The target was a cyanobacterial 2-amino-4-hydroxy-6-hydroxymethyldihydropteridine diphosphokinase.

Target sequence: MNYSPVAIALGSNLGNSFQILAGALEMLDTTLGVRLEKRSSWYLSAPIGPPQPDYINGCAIASTELTPPQFLATLQHIEHQFGRIRTEHWGPRTLDLDLLLYGDLILDTPDLQIPHPRMGERAFVLVPLAEIAPDWVDPVSQLQIQELLKKVDSSGIVLSNDNSRLG

Starting binder sequence: DKGKKEIYKKIYPILYQFQQRLKKIVIIYSGDKGGISDDFFRIIFAILKFLKSLAEKVEEKIEQ

Predicted starting complex, target first:
């Protein structure tokens, strides 16, 4: 029986994002073969373009018996469940779940890329991830998450005032 | 005892179905502004965690 540590990014800017994000974490933690180990604070990031609600972003660490494709399928299933509640008129994303890291695995297939190829470029991922896993080594760059964070401009990522909600 | 094992086998799918129904409530009512309070969701989340723990214990009794 082998458990693997997994890092996940979460985001939402449609609906009651805090309830949606908390619900997604509960769906994940109640999945057989998955256990939620840590969750970051929630952070705000400004959307690019016309006026719209800020994104709420965070990260989580889980342990899992699922294979990487099975774990990705679990994330996609949770995203789809929340997406089916949205009205068909808009089709905007209610919930984004990204698989960031799976232990020290490097996998590059058309359907699955681990580590996530844009993790090292995204302050809205690296800020919350460094909160809960600063020492985790990115197997591609061989840099710790906290070192990756130093390489990006994180000035637009701020701690949410509502971190007491559902948490 | 064979009779006890059969009881656990009957209980397991009931626990699973309760979990699935509560998950649907979370999905349907999440993001509904002015609908369901955060505290009510905390109660549902606690029930879900309890049901997962109970289902795992029932599964152990079936498999021993």
């Amino acid at each position: 029986m082998n458990y693997s540590p997994v890092a996940i990014a979460l985001g939402s800017n449609l609906g009651n994002s805090f309830q949606i994000l908390a619900g997604a974490l509960e769906m994940l933690d109640t999945t057989l073969g998955v256990r939620l180990e840590k969750r970051s604070s929630w952070y705000l990031s400004a959307p690019i373009g016309p006026p719209q609600p800020d994104y709420i972003n965070g990260c989580a660490i889980a342990s899992t018996e699922l294979t990487p494709p099975q774990f990705l399928a679990t994330l996609q299933h949770i995203e789809h469940q929340f997406g089916r509640i949205r009205t068909e008129h808009w089709g905007p994303r209610t919930l984004d779940l990204d698989l960031l890291l799976y232990g020290d695995l490097i996998l590059d297939t058309p359907d699955l890329q681990i580590p996530h190829p844009r993790m090292g470029e995204r302050a809205f991922v690296l800020v919350p991830l460094a909160e809960i896993a600063p020492d985790w080594v990115d197997p591609v760059s061989q840099l710790q998450i906290q070192e990756l964070l130093k390489k990006v401009d994180s000035s637009g990522i701020v701690l949410s005032n509502d971190n007491s909600r559902l948490g | 005892d064979k009779g006890k094992k059969e009881i656990y086998k009957k209980i397991y799918p009931i626990l699973y179905q309760f979990q699935q129904r509560l998950k649907k409530i979370v999905i349907i009512y999440s993001g509904d502004k002015g609908g369901i309070s955060d505290d009510f969701f905390r109660i549902i989340f606690a029930i879900l965690k309890f049901l997962k723990s109970l289902a795992e214990k029932v599964e152990e009794k079936i498999e021993q």

All structures and outcomes described here were computed by structure prediction, and none was measured in an experiment.

## Design 1: Q19→Y + V26→A + K52→E

In the starting binder, the initial baseline, Q19 made no consistent contact and V26 rested against target M27, both from the first helix. K52, on the second helix, hydrogen-bonded to the target backbone at D29 and V34. Changing them together brought a large predicted loss, and the binder could not be placed reliably. Glutamate cannot donate hydrogen bonds to backbone carbonyls as lysine can, which may have contributed, but the changes were not separated.

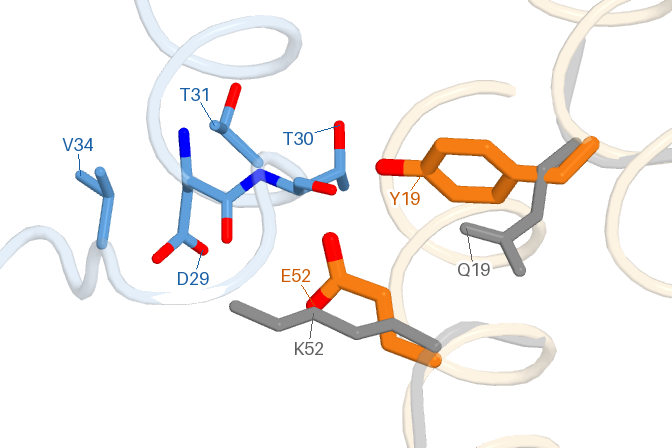
K52→E and Q19→Y near target D29, T30, T31 and V34, with the variant laid onto the earlier pose, old side chains in gray, new ones in orange and target residues in blue. Throughout, dashed lines are the polar contacts of just the one model drawn; some don't hold up in repeat predictions, and the text doesn't count them.

## Design 2: F45→R

The ring of F45, on the binder's second helix, lay across target A22, G23 and E26. Arginine produced a large predicted loss and no dependable binding mode. Alanine and glycine leave a helix surface exposed, and a flat ring probably covered it better than a flexible, charged chain could.

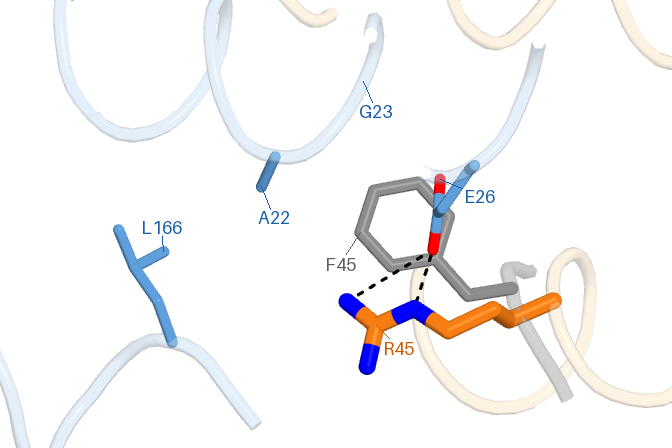
F45→R beside target A22, G23, E26 and L166.

## Design 3: K23→T

Binder K23 extended from the first helix to pack against target M27 and T30. The change to threonine was a predicted loss. Its placement was uncertain, but a short, β-branched side chain may have failed to reach those residues.

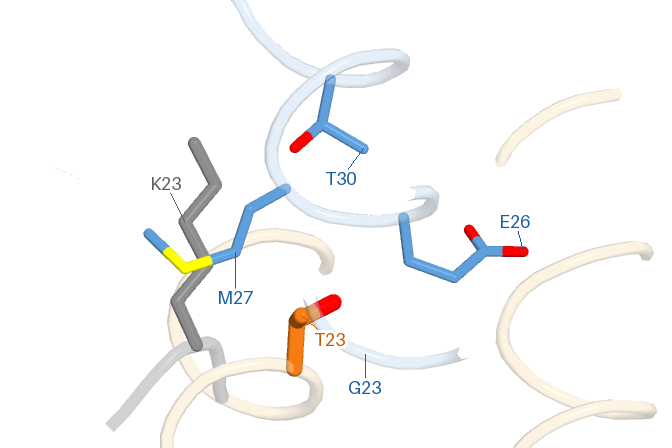
K23→T with target G23, E26, M27 and T30.

## Design 4: F45→V

Here valine replaced the binder ring that covered target A22, G23 and E26. A predicted loss followed, again without a trustworthy pose. Hydrophobicity alone was apparently insufficient, since valine offers much less surface than phenylalanine.

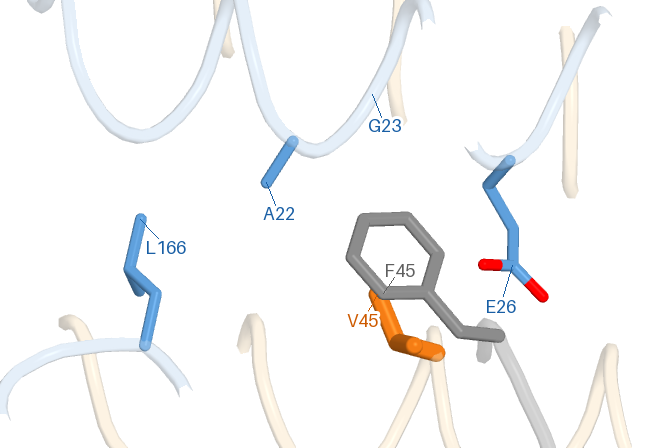
F45→V beside target A22, G23, E26 and L166.

## Design 5: S30→G

Binder S30, late in the first helix, sat against target Q19 and I20. Removing its side chain led to a predicted loss and left the complex poorly defined. Glycine may have both given up packing and loosened the helix.

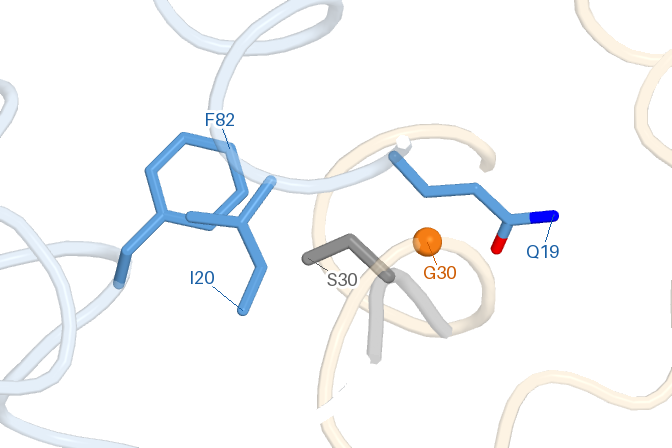
S30→G near target Q19, I20 and F82.

## Design 6: S30→A

The same binder serine, next to target Q19 and I20, was changed to alanine. This gave a predicted gain, and the design became the baseline. A30 packed against target Q19 and F82. Its methyl group probably suited this partly nonpolar site, and alanine also favors a helix more than serine or glycine does.

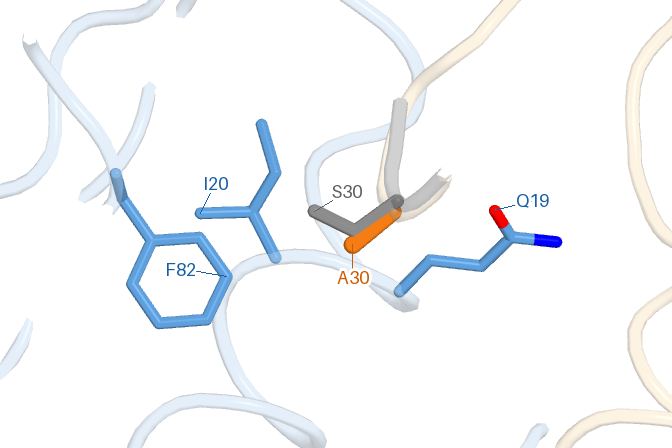
S30→A near target Q19, I20 and F82.

## Design 7: A30→E

Glutamate took the place of binder A30, which touched target Q19 and F82. The outcome was a predicted loss. E30 only grazed those residues, and the binder shifted. Although contacts formed elsewhere, binder I27 left target F82 and the backbone of binder G31 lost its hydrogen bond to target Q19. The site seemed too confined for a long, charged side chain.

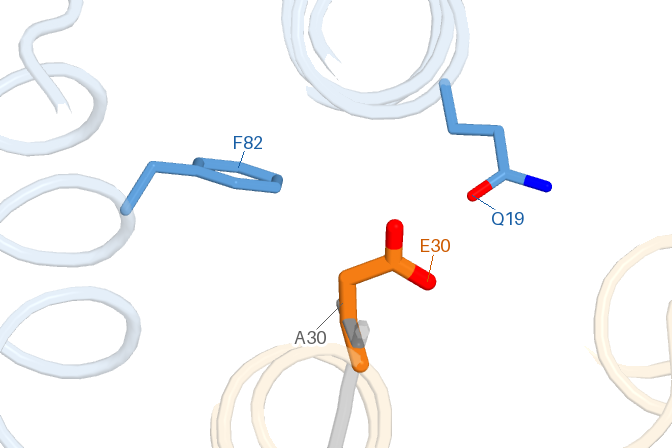
A30→E near target Q19 and F82, with the old binder laid onto the new pose.

## Design 8: I27→V + R42→F + F45→K

On the binder's first helix, I27 packed against target M27, Q81 and F82. On the second, R42 brushed target S164, R165 and L166, while F45 covered A22, G23 and E26. The combination registered a predicted loss. In a shifted pose, V27 no longer reached target M27, F42 found no stable partner, and K45 retained only target E26. Reduced nonpolar packing was a plausible cause, though no single change could be blamed.

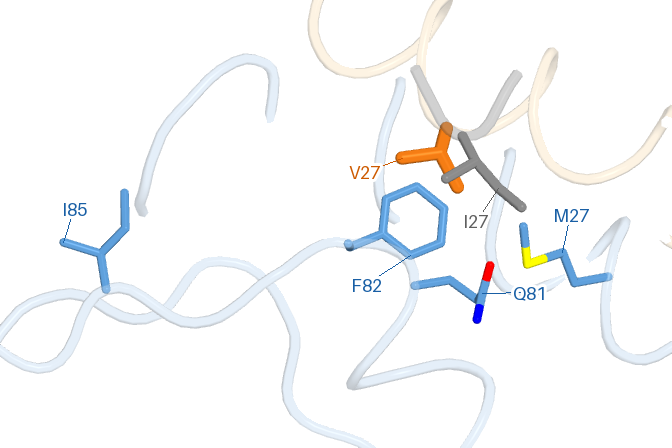
I27→V with target M27, Q81, F82 and I85.

## Design 9: D32→Q

Binder D32, at the end of the first helix, had no persistent contact with the target. Glutamine left the prediction essentially unchanged and was not retained. The backbones of binder Q32 and A30 hydrogen-bonded to target N16, and binder F41 met target L166, but the bond from binder G31 to target Q19 disappeared. These differences may have offset one another.

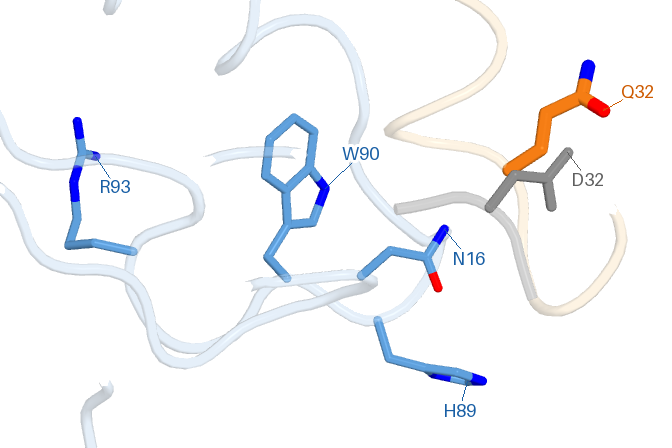
D32→Q with target N16, H89, W90 and R93.

## Design 10: R42→M + F45→Y + K49→G

All of these changes fell on the binder's second helix. R42 lightly touched target S164 to L166, F45 lay on A22, G23 and E26, and K49 formed a salt bridge with E26. The predicted loss was large, and no reliable pose emerged. Glycine removed the salt bridge and may have weakened the helix, so the result did not establish whether tyrosine alone could replace F45.

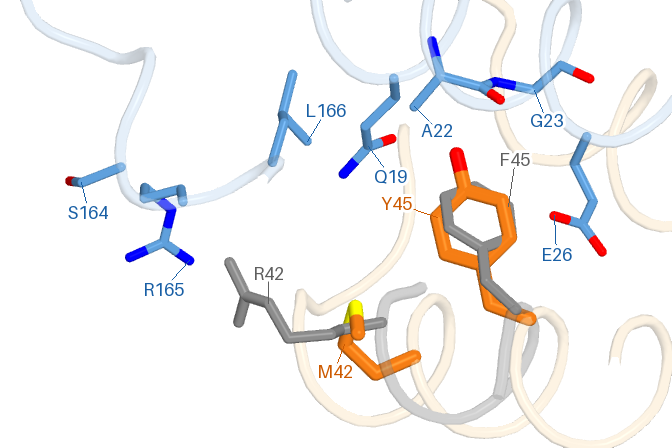
F45→Y and R42→M near target Q19, A22, G23, E26, S164, R165 and L166.

## Design 11: K23→N

In the baseline, binder K23 packed against target M27 and T30 and hydrogen-bonded to both the side chain and backbone of T30. Asparagine caused a large predicted loss, with the binder's position unresolved. Like threonine, it can form hydrogen bonds but is short, suggesting that this position also needed reach and packing surface.

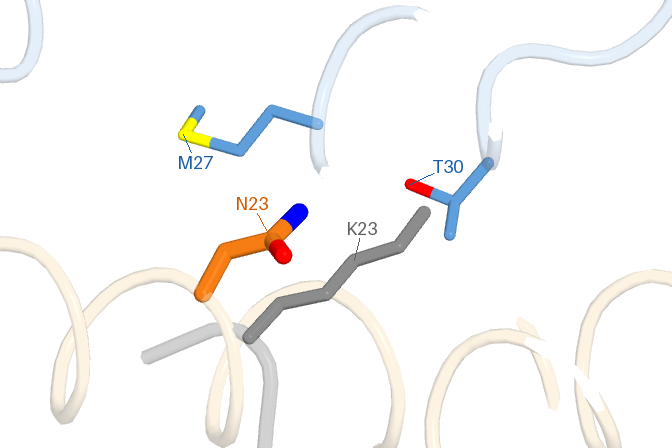
K23→N beside target M27 and T30.

## Design 12: K33→M

K33 lay in the loop between the binder's helices, without a lasting target contact. Methionine made no appreciable predicted difference, and the baseline stood. M33 merely skimmed target N16, so its nonpolar side chain probably had little to pack against.

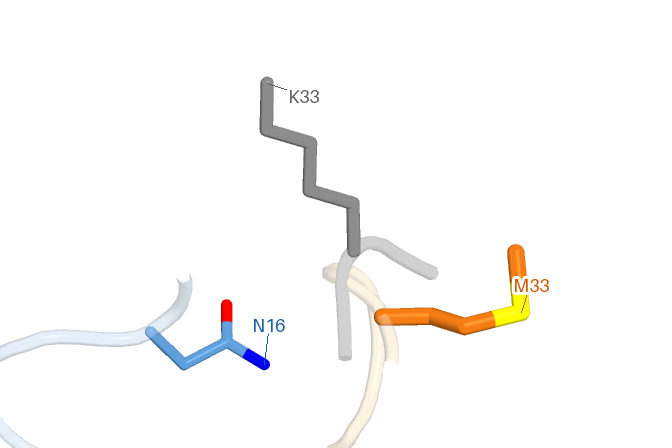
K33→M near target N16.

## Design 13: K49→Q

Binder K49, a helical turn beyond F45, was paired with target E26 in a salt bridge. With glutamine there was a predicted gain, and the change was carried forward. Q49 packed against target E26 and hydrogen-bonded to both E26 and D29. A neutral amide may have fitted this acidic pair better than lysine, whose exposed salt bridge need not have contributed much.

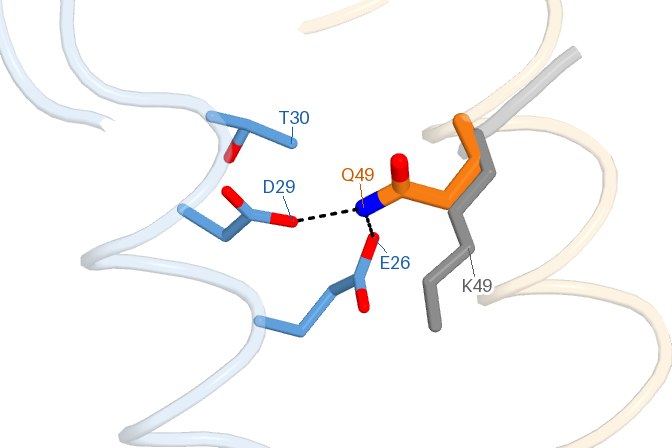
K49→Q with target E26, D29 and T30.

## Design 14: K23→H + G31→L + E59→V

Binder K23 packed on target M27 and T30 and hydrogen-bonded to T30. G31, near the end of the same helix, bonded to target Q19 through its backbone, while E59 on the second helix had no regular contact. Together the changes yielded a predicted gain, and all entered the baseline.

H23 preserved the packing on target M27 and a hydrogen bond to T30, L31 settled against target I20 and F82, and V59 remained unengaged. Elsewhere, binder Q19, A30 and F41 gained contacts with target T30, N16 and L166, respectively, while binder V26 left target M27. Placing leucine on a hydrophobic patch offered a likely explanation, although its contribution was not isolated.

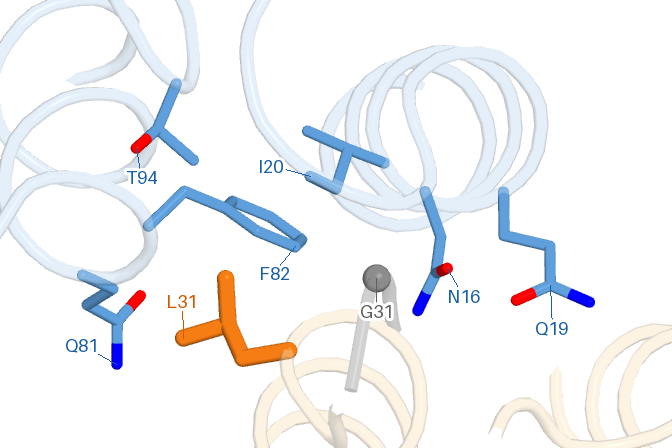
G31→L among target N16, Q19, I20, Q81, F82 and T94.

## Design 15: L48→F

L48, on the binder's second helix, packed against target E26. Enlarging it to phenylalanine resulted in a large predicted loss. F48 touched target E26 and T30, but binder Q19 lost its hydrogen bond to the target T30 backbone, Q49 its packing on target E26, and E56 its salt bridge with target R35. The ring may have crowded the interface and disturbed these surrounding contacts.

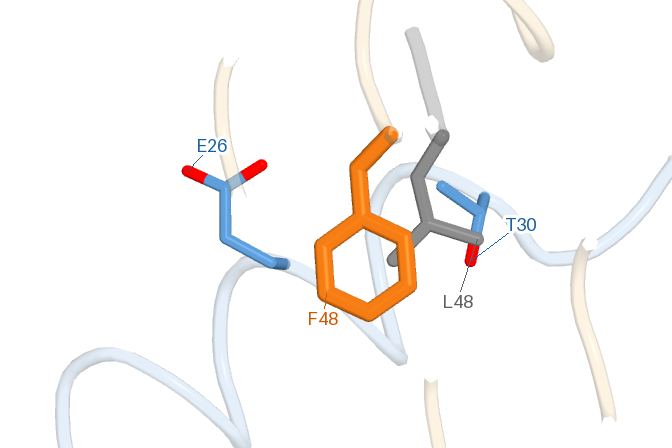
L48→F beside target E26 and T30.

## Design 16: L31→Y + F41→I + F45→R

Binder L31 lay against target I20 and F82. On the second helix, F41 touched target Q19 and L166, and F45 covered A22, G23 and E26. This set incurred a large predicted loss. The pose moved, and Y31 made extensive contacts, including hydrogen bonds to the target backbone at F82 and I85. However, I41 disengaged, and R45 formed a salt bridge with target E26 while leaving A22 and G23. The new polar contacts apparently could not compensate for losing both rings, consistent with the result for F45→R alone.

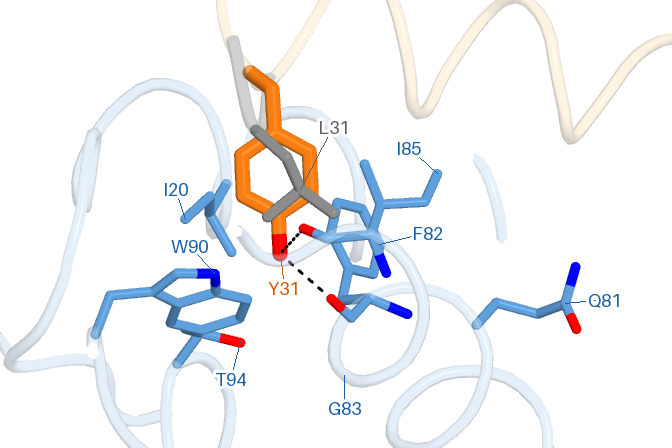
L31→Y with target I20, Q81, F82, G83, I85, W90 and T94.

## Design 17: V26→I + F41→T + L48→F

Before these changes, binder V26 touched target G23, F41 touched Q19 and L166, and L48 touched E26. The design showed a predicted loss. In an altered pose, I26 spread across target G23, E26 and M27, F48 met target T30 and L32, and T41 had no stable contact. Binder A30 also lost its contacts with target N16 and Q19. Either the bulk at 48 or the missing ring at 41 could have been responsible, and the effect of I26 remained unknown.

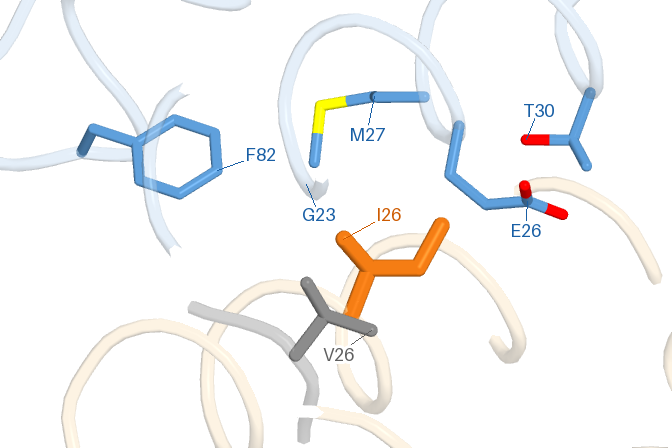
V26→I near target G23, E26, M27, T30 and F82.

## Design 18: L48→A

Binder L48, resting on target E26, was shortened to alanine. A predicted gain resulted, and the change was kept. A48 packed against target T30, binder Y12 reached target L32, and binder V26 regained target M27. Binder A30 now hydrogen-bonded to target N16 backbone to backbone, although A30 and L31 both left target I20. Taken with the phenylalanine results, this suggested that a small residue at 48 let the helices seat more closely.

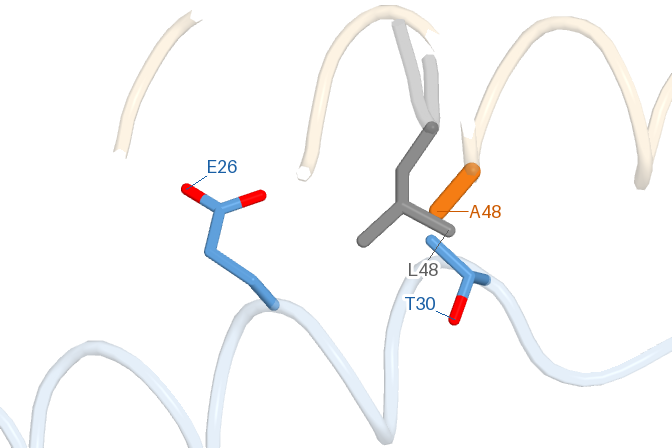
L48→A beside target E26 and T30.

## What the predictions favored

Design 18 was the best overall, with a confidently modelled interface and a large predicted gain over the starting binder. It carried K23→H + S30→A + G31→L + L48→A + K49→Q + E59→V.

Final binder sequence: DKGKKEIYKKIYPILYQFQQRLHKIVIIYALDKGGISDDFFRIIFAIAQFLKSLAEKVVEKIEQ

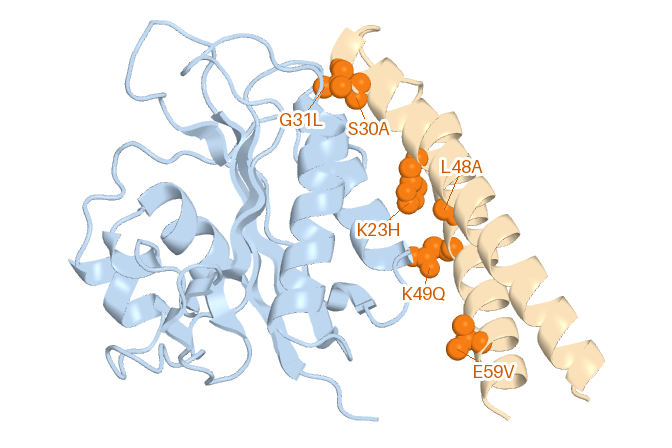
The final complex, with the target in pale blue, the binder in pale orange and side chains that differ from the start as orange spheres.

The modelled interface centered on the target helix running from Q19 to T30. There the predictions favored aromatic cover, with binder F45 over target G23, E26 and M27, and binder F41 over target A22, G23, E26 and L166. The evidence was firmer for F45, since F41 was changed only in combinations. Binder V26, I27 and L31 extended the nonpolar surface across target M27, F82 and I85.

Around this core, the predictions favored alanine at binder positions 30 and 48, lysine or histidine at 23 to reach target M27 and T30, and glutamine at 49 near target D29. Binder K52 hydrogen-bonded to the target backbone at D29 and V34, and binder D38 paired with target R165, although neither was tested alone. The changes tried at binder positions 32 and 33 made little difference.

The predictions argued against short polar residues at binder position 23, glycine or glutamate at 30, valine or arginine at 45, and a bulky ring at 48. Overall, they favored broad nonpolar cover on the target helix, small side chains where the partners approached closely, and hydrogen bonds around the edges.